# Redesigning a minibinder for a bacterial copper binding protein

The target is a bacterial copper binding protein of the plastocyanin/azurin family.

Target sequence: MRLHDVRLVGTAAAAMLAATVAGAPAAEARQGQVQGQAQQQAQAQECTPPPLPSQVVDVTLTDSGNTMRLTVKPAKVKAGQVSLLARNTGTFAHEAVVLPLAQGQTVGRRPIGSDSRASETGSVGEASKNCGKGEGEGIAPGSAGWTTLTLRPGKYEVICNFPGHYAAGMRAELDVTG

Starting binder sequence: QPPPTIPEAAELQKEFERFAVEFQKKFKKENPGVSNQTLADIMAELTFEFLRALENGDIENFDAEETAERVAKRIMAQ

This is the structural model for those sequences.
């Protein structure tokens, strides 16, 4: 950690005197750190989703270097009961929030609010519980989350809405046909 | 230096995201003419800088305010 604390140098007076330093530091690029990348993946390999009902949409949540990406497979399903199975292969915690797209709306064009997130108005539901069903505080790296929703015909956008992630590319279209 | 464990990485992400939201508010207040797209680009790139620091195991040297100011200056100059 930077002096064992990620708490941002820009709050220097508080960070140095408040002693709130507790293992959450800031970071800059650091060279040559190779040995750790594989060991962290083993912790997540033990999350086994239950059998999920109906059509299953695999949501893949990834991040690497200059890319954040959310993908859905299949990208087209029938209206009715749909399960999402979200798997996080990245470094950040992520989520899968299902939002309607109005006719004429384009994927990736939702305005970003003052909290660096897209509006979740009209959300149908989400997979954001670490190794669990429904809403939680995010799916950990190497882990999974799931949810089962009833979807009407229409176009939807599946997003990760942690601050900055939608803007960085965490969105995909899901087409629901009658 | 070993990379953070998964629980440490999650806490680091929460702290970074709190910083990023506060930086966005301050930056927009200081630059009221900035377009929403330019602001989104700055926030995305700041997020990528932090992601690279996590991937490289270099969190202890990551200065979020310095990084955010550098990113913003670069993108505003484009």
């Amino acid at each position: 950690m930077r002096l064992h604390d990620v708490r941002l140098v820009g709050t220097a007076a508080a960070a140095m005197l408040a002693a709130t330093v507790a293992g959450a530091p800031a970071a800059e690029a650091r060279q040559g750190q190779v040995q750790g990348q594989a060991q962290q993946q083993a912790q997540a390999q033990e999350c086994t989703p239950p059998p999920l009902p109906s059509q299953v949409v695999d949501v893949t949540l990834t991040d690497s270097g200059n890319t954040m990406r959310l993908t859905v497979k299949p990208a087209k399903v029938k209206a009715g009961q749909v399960s999402l199975l979200a798997r996080n292969t990245g470094t950040f915690a992520h989520e899968a929030v299902v939002l309607p797209l109005a006719q004429g709306q384009t994927v990736g064009r939702r305005p970003i609010g003052s909290d660096s997130r897209a509006s979740e108005t009209g959300s149908v539901g989400e997979a954001s519980k670490n190794c669990g069903k429904g809403e939680g505080e995010g799916i950990a790296p190497g882990s999974a989350g799931w949810t089962t929703l009833t979807l009407r015909p229409g176009k939807y956008e599946v997003i990760c809405n942690f601050p900055g992630h939608y803007a960085a590319g965490m969105r995909a279209e899901l087409d629901v046909t009658g | 230096q070993p990379p953070p464990t998964i629980p440490e990485a999650a806490e680091l992400q929460k702290e970074f995201e709190r910083f990023a939201v506060e930086f966005q508010k301050k930056f927009k207040k200081e630059n009221p003419g900035v377009s929403n797209q330019t602001l989104a680009d700055i926030m995305a790139e700041l997020t990528f800088e932090f992601l690279r620091a996590l991937e490289n195991g270099d969190i202890e040297n990551f200065d979020a305010e310095e990084t955010a100011e550098r990113v913003a200056k670069r993108i505003m100059a484009q």

Every structure here, and every gain, loss or lack of effect, is computed rather than measured.

## 1. F48I

Problem: The starting binder is the first reference. What happens when F48I replaces an aromatic ring in its helix 2 with a branched aliphatic side chain?

Solution: The change is expected to hurt. Binder F48 lies against target N66, T67, M68 and A168, whereas isoleucine reaches only N66. The binder also moves, and its R52 loses contact with target G65. Isoleucine probably has the wrong shape to cover this patch, and F48 stays.

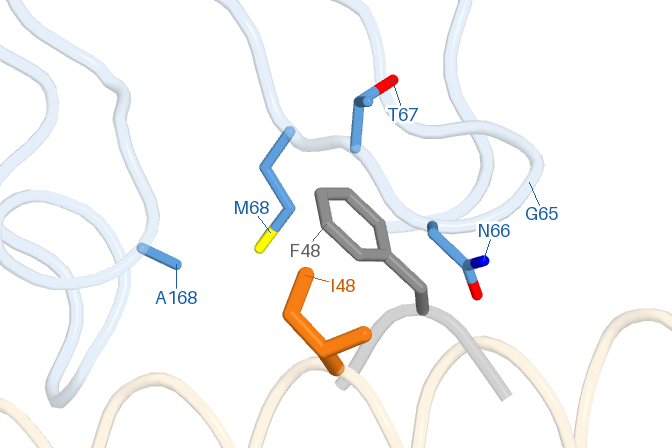
F48I near target G65, N66, T67, M68 and A168, with the old side chain gray, the new one orange and target residues blue. Here and below, any dashes link polar atoms that lie close in one sampled model; the text counts only contacts that most of the models share.

## 2. R52W

Problem: How does the binder fare with R52W, which trades a flexible, charged side chain in helix 2 for a bulky ring system?

Solution: This mutant is predicted to bind far more weakly and is dropped. Arginine rests against target G65, while tryptophan only grazes it and the binder changes position. The rigid indole may fit poorly beside this target loop, though one weakened contact hardly explains so large an effect.

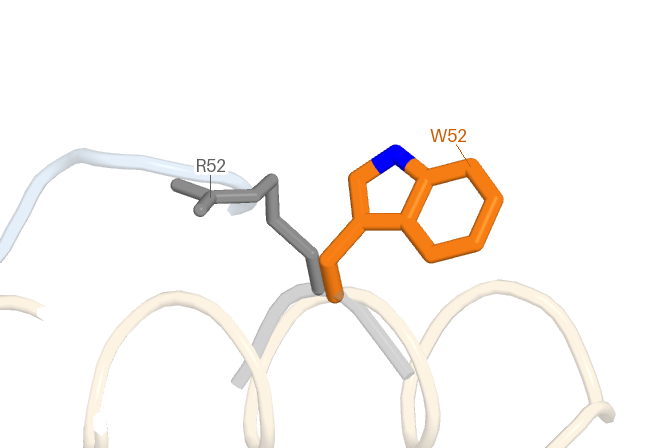
R52W, with the old binder laid onto the new pose and no target residue near enough to draw.

## 3. F19Y

Problem: F19Y adds a hydroxyl to a ring in binder helix 1. What does it do?

Solution: Predicted affinity is about the same, so F19 stays. Phenylalanine has no consistent partner here, and tyrosine meets target V6. As the binder resettles, its F16 gains contact with target F92 while its L54 loses it, among other exchanges. These gains and losses may cancel.

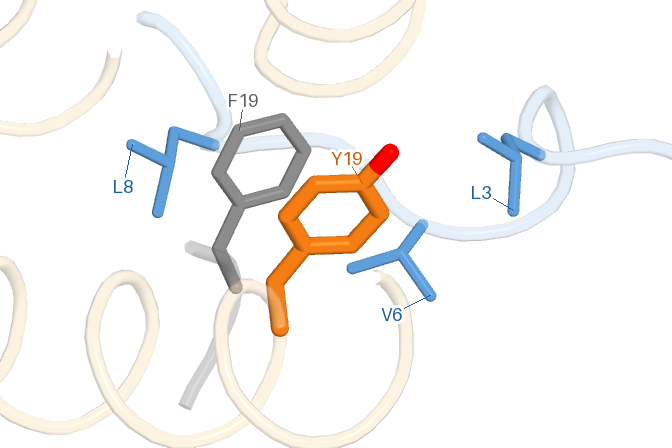
F19Y beside target L3, V6 and L8.

## 4. A10L

Problem: What follows when A10L puts a larger hydrophobic side chain in binder helix 1?

Solution: The change is expected to enhance affinity, and this mutant becomes the reference. Alanine makes no lasting contact, but leucine reaches target A93 and P141 as the binder adjusts its position. Both offer nonpolar surface, so the benefit plausibly comes from covering a patch that alanine is too short to reach.

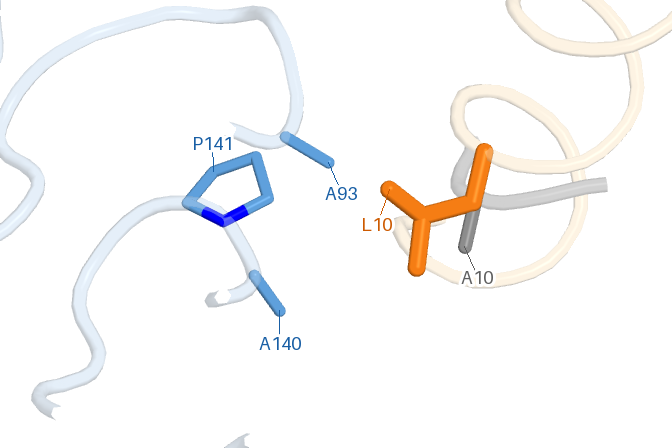
A10L beside target A93, A140 and P141.

## 5. E65F

Problem: With A10L in place, what is the effect of E65F, an acidic to aromatic change in binder helix 3?

Solution: It is expected to be neutral and is not kept. Either side chain merely brushes target M1, which suggests a peripheral position. With the binder repositioned, its I6 meets target Q40 and its R52 loses a hydrogen bond to the backbone of target G65.

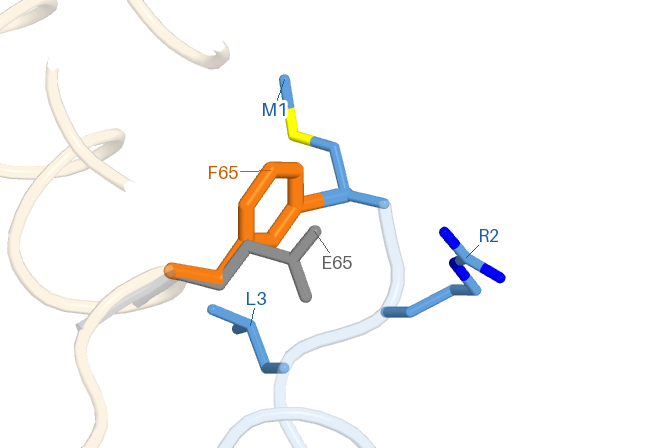
E65F near target M1, R2 and L3, with the old binder laid onto the new pose.

## 6. E55K

Problem: E55K reverses a charge in binder helix 2. How does the mutant compare with the reference?

Solution: It is predicted to bind about equally well, and E55 stays. Glutamate touches target S64 and hydrogen bonds to the backbone of target G65, but sits near the like charge of target D63. Lysine keeps the S64 contact, forms a salt bridge with D63, and hydrogen bonds to that residue's backbone and to target T91. However, binder M43 and T47 lose their respective contacts with target G164 and F92, which may offset the better charge pairing.

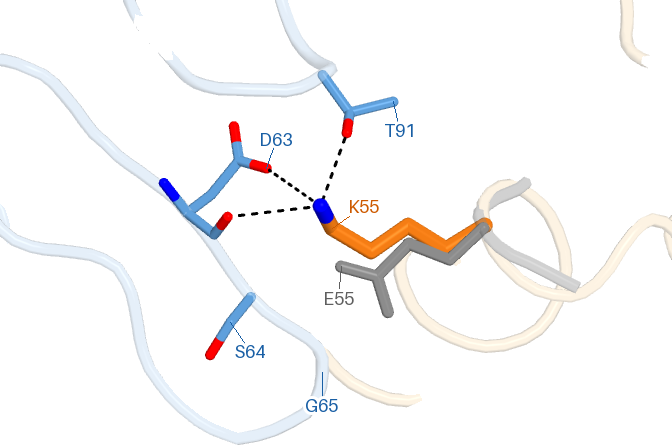
E55K among target D63, S64, G65 and T91.

## 7. F48L

Problem: What does F48L, a different aliphatic replacement for this helix 2 ring, do to the binder?

Solution: Little change in affinity is expected, and the reference stands. Leucine holds target N66 and T67 but gives up M68 and A168, while binder L51 picks up target M68. That compensation, and leucine's greater ease in a helix, may explain why it is tolerated where isoleucine is not.

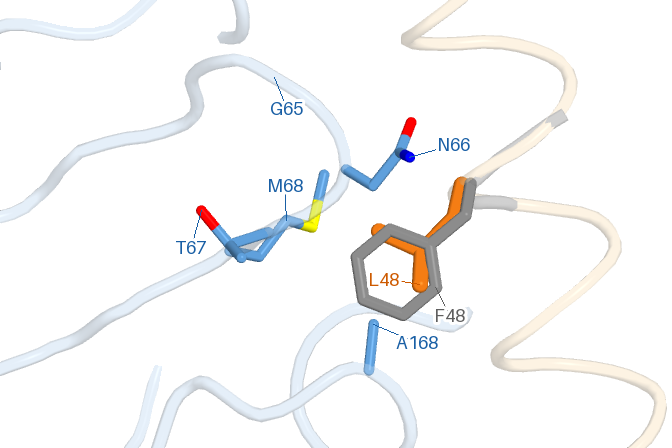
F48L near target G65, N66, T67, M68 and A168.

## 8. K14R

Problem: K14R exchanges one positive side chain for another in binder helix 1. What is the result?

Solution: The mutant is a comparable predicted binder and is set aside. Lysine has only a faint contact with target E137, and arginine finds no steady partner. Neither seems to make much use of the nearby negative charge.

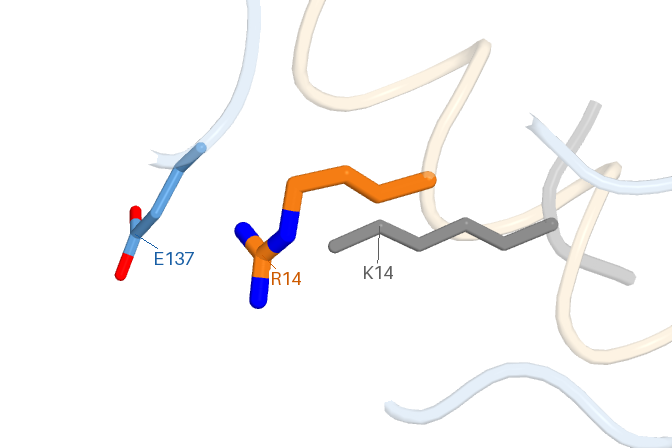
K14R with target E137.

## 9. E17F

Problem: How does the binder respond to E17F, which replaces a carboxylate in helix 1 with a phenyl ring?

Solution: The change is expected to reduce affinity sharply, so E17 stays. In the reference, glutamate lightly touches target F162, P163 and H165; in the starting binder it hydrogen bonds to H165. Phenylalanine settles against P163, but the binder moves, separating its L10 from target A93, its M43 from target G164 and its L51 from target T91. Making room for the ring appears to disturb both interface helices.

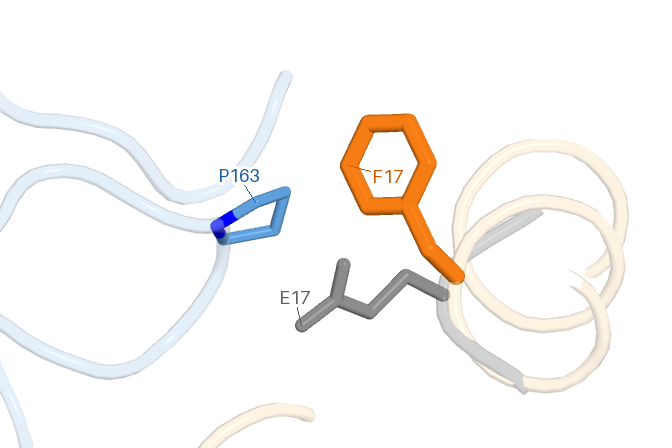
E17F beside target P163, with the old binder laid onto the new pose.

## 10. Q13V

Problem: Q13V makes a polar side chain in binder helix 1 shorter and nonpolar. What happens?

Solution: The mutant is a poorer predicted binder and is discarded. Glutamine lies against target F92 and A93 and hydrogen bonds to the A93 backbone. Valine touches target T91 and F92, but its side chain cannot make that bond. Binder L10 also loses target A93 in the altered pose. The glutamine amide probably helps hold helix 1 in place.

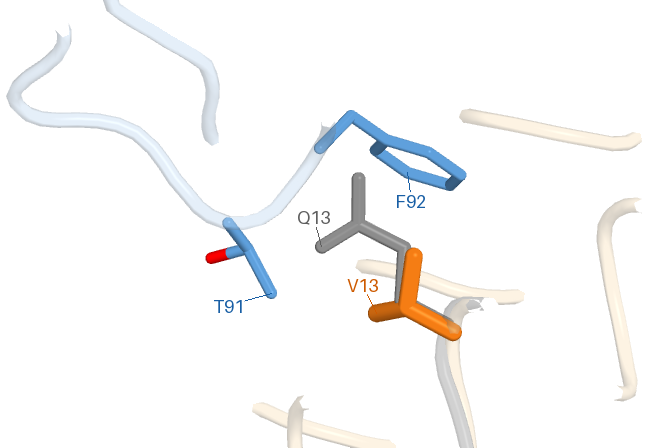
Q13V beside target T91 and F92, with the old binder laid onto the new pose.

## 11. E15N

Problem: What comes of E15N, which puts a shorter, uncharged side chain in binder helix 1?

Solution: Predicted binding is essentially unchanged, and E15 remains. Glutamate leans on target V6, whereas asparagine only skims target L3. This contact near the target's N terminus seems to contribute little.

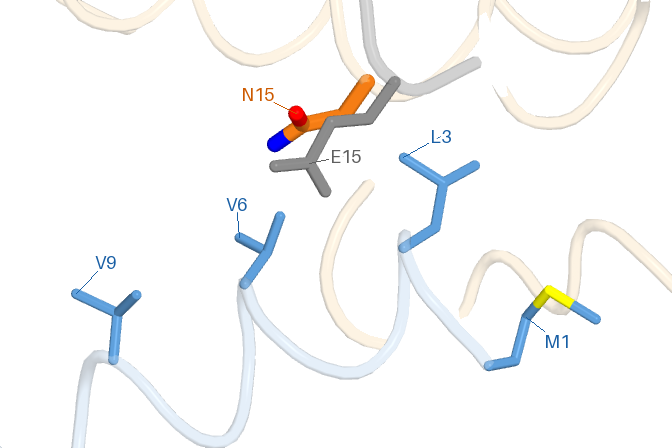
E15N near target M1, L3, V6 and V9.

## 12. D63S

Problem: D63S removes a negative charge from a binder loop. How does this mutant do?

Solution: The change is expected neither to help nor to hurt, and is not carried forward. Binder D63 forms a salt bridge with target R2, and serine has no stable contact. Salt bridges exposed to water often add little net stability, which may be the case here.

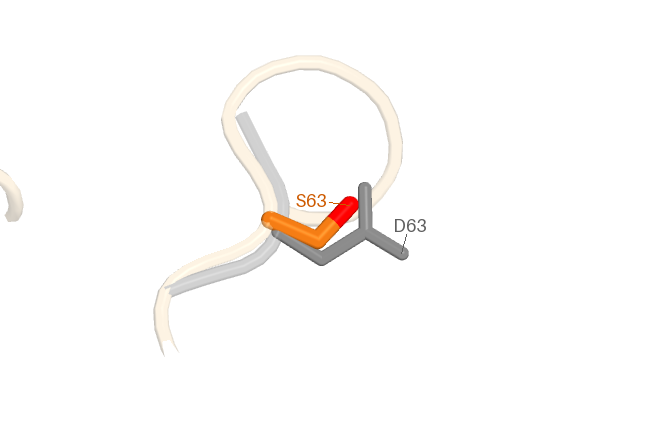
Binder D63S, with the old binder laid onto the new pose and no target residue near enough to draw.

## 13. E60S

Problem: What about E60S, another acid to serine change in a binder loop?

Solution: Affinity is predicted to stay about level, so the reference is retained. Glutamate makes only glancing contact with target R7, and serine has no regular partner. Elsewhere, binder L51 trades target T91 for M68 as the complex rearranges. The charge at binder position 60 appears dispensable.

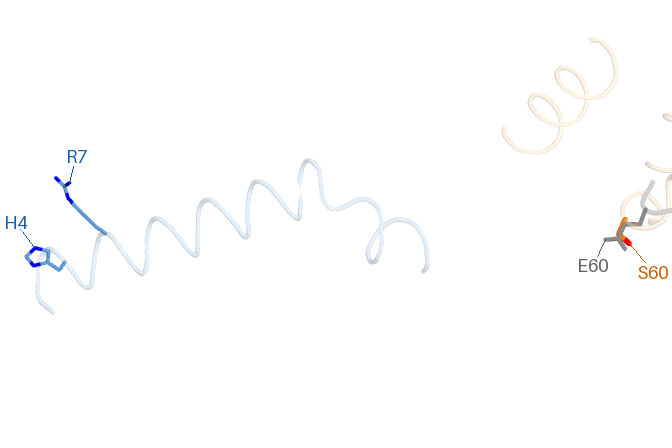
E60S near target H4 and R7.

## 14. T47S

Problem: T47S removes a methyl group from binder helix 2 while keeping the hydroxyl. What is the effect?

Solution: The mutant is predicted to bind more tightly, making A10L+T47S the reference. Threonine presses against target M68 and F92, while serine only lightly touches these and P163. The binder holds its pose, and its L10 gains contact with target A140. A smaller side chain may let the surrounding surfaces fit together better, but the contacts alone do not establish why it helps.

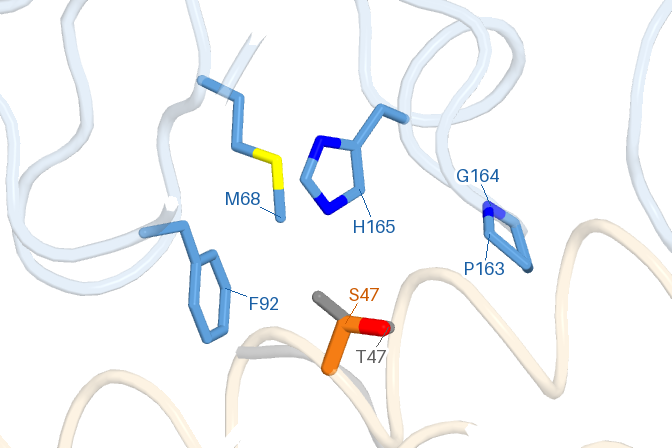
T47S among target M68, F92, P163, G164 and H165.

## 15. F48L

Problem: How does F48L behave now that its neighbor in the binder is S47?

Solution: It is again expected to be neutral, and F48 stays. Leucine now contacts target N66, T67 and M68, missing only A168 of the ring's partners. In the adjusted pose, binder L51 gains target M68 while binder L54 loses target T91 and F92. Leucine seems to cover enough of the patch to stand in for phenylalanine.

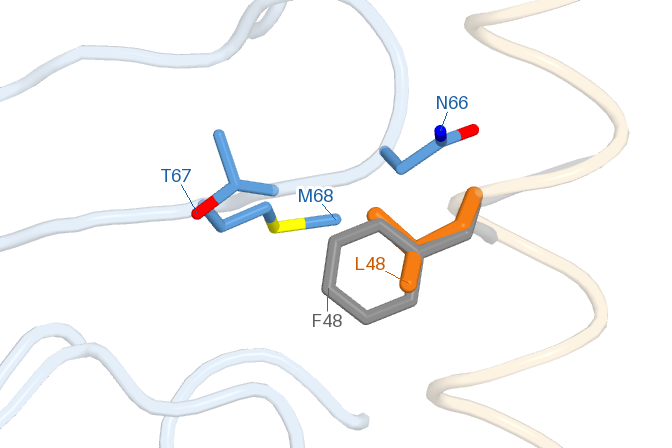
F48L near target N66, T67 and M68, with the old binder laid onto the new pose.

## 16. F50R

Problem: What happens when F50R replaces an aromatic side chain in binder helix 2 with a positive one?

Solution: This mutant is a far poorer predicted binder and is rejected. Binder F50 sits against target F92, which arginine scarcely reaches. The binder shifts, its I6 and L10 both lose target P141, and L10 also loses target A93. A charge probably suits this nonpolar site poorly, with consequences that spread to helix 1.

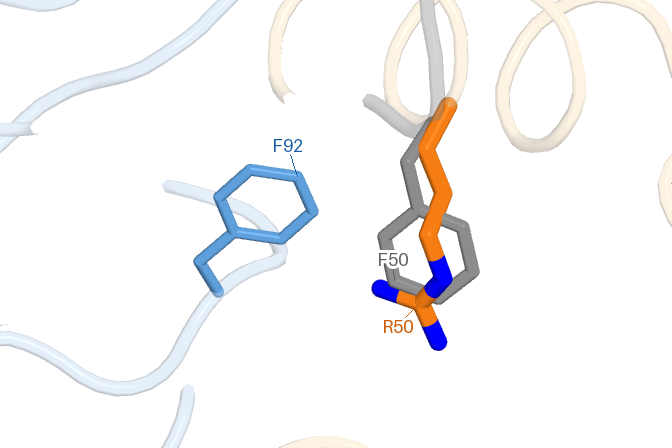
F50R beside target F92, with the old binder laid onto the new pose.

## The final design and what the target wants

The best design is A10L+T47S, which is predicted to bind far more tightly than the starting binder and has a confidently modelled interface.

Final binder sequence: QPPPTIPEALELQKEFERFAVEFQKKFKKENPGVSNQTLADIMAELSFEFLRALENGDIENFDAEETAERVAKRIMAQ

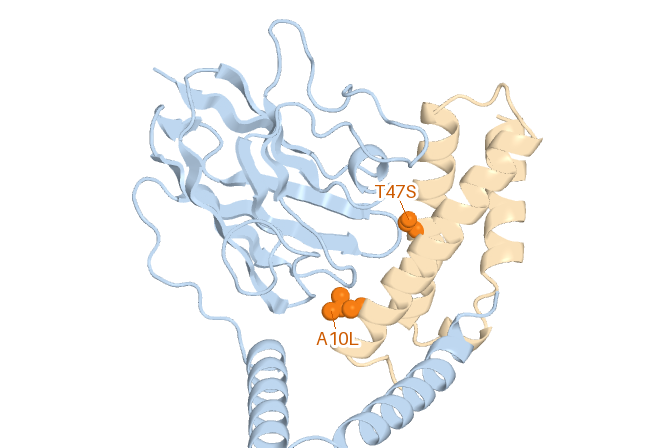
The final complex, with the target pale blue, the binder pale orange and the A10L and T47S side chains as orange spheres.

The predictions favor a binder whose first two helices surround target F92 and reach the neighboring loops. On binder helix 1, they favor a hydrophobic side chain such as leucine at position 10, long enough to cover target A93, A140 and P141. They also prefer glutamine at 13, which hydrogen bonds to the backbone of target A93, and glutamate over phenylalanine at 17.

On binder helix 2, they favor a small serine at 47, phenylalanine or leucine at 48 over target N66 to M68, phenylalanine at 50 against target F92, and arginine at 52 beside target G65. Binder M43, L51 and L54 add nonpolar contacts in the model, though no mutant tests them.

The predictions argue most strongly against E17F, R52W and F50R, which put bulky rings in place of flexible charged side chains or a charge in place of an interface ring. They also disfavor the beta-branched replacements Q13V and F48I. The changes tried at binder positions 14, 15, 19, 60, 63 and 65 leave predicted affinity about the same, as does a new salt bridge from position 55, suggesting that fit at the center of this interface matters more than charge pairing around it.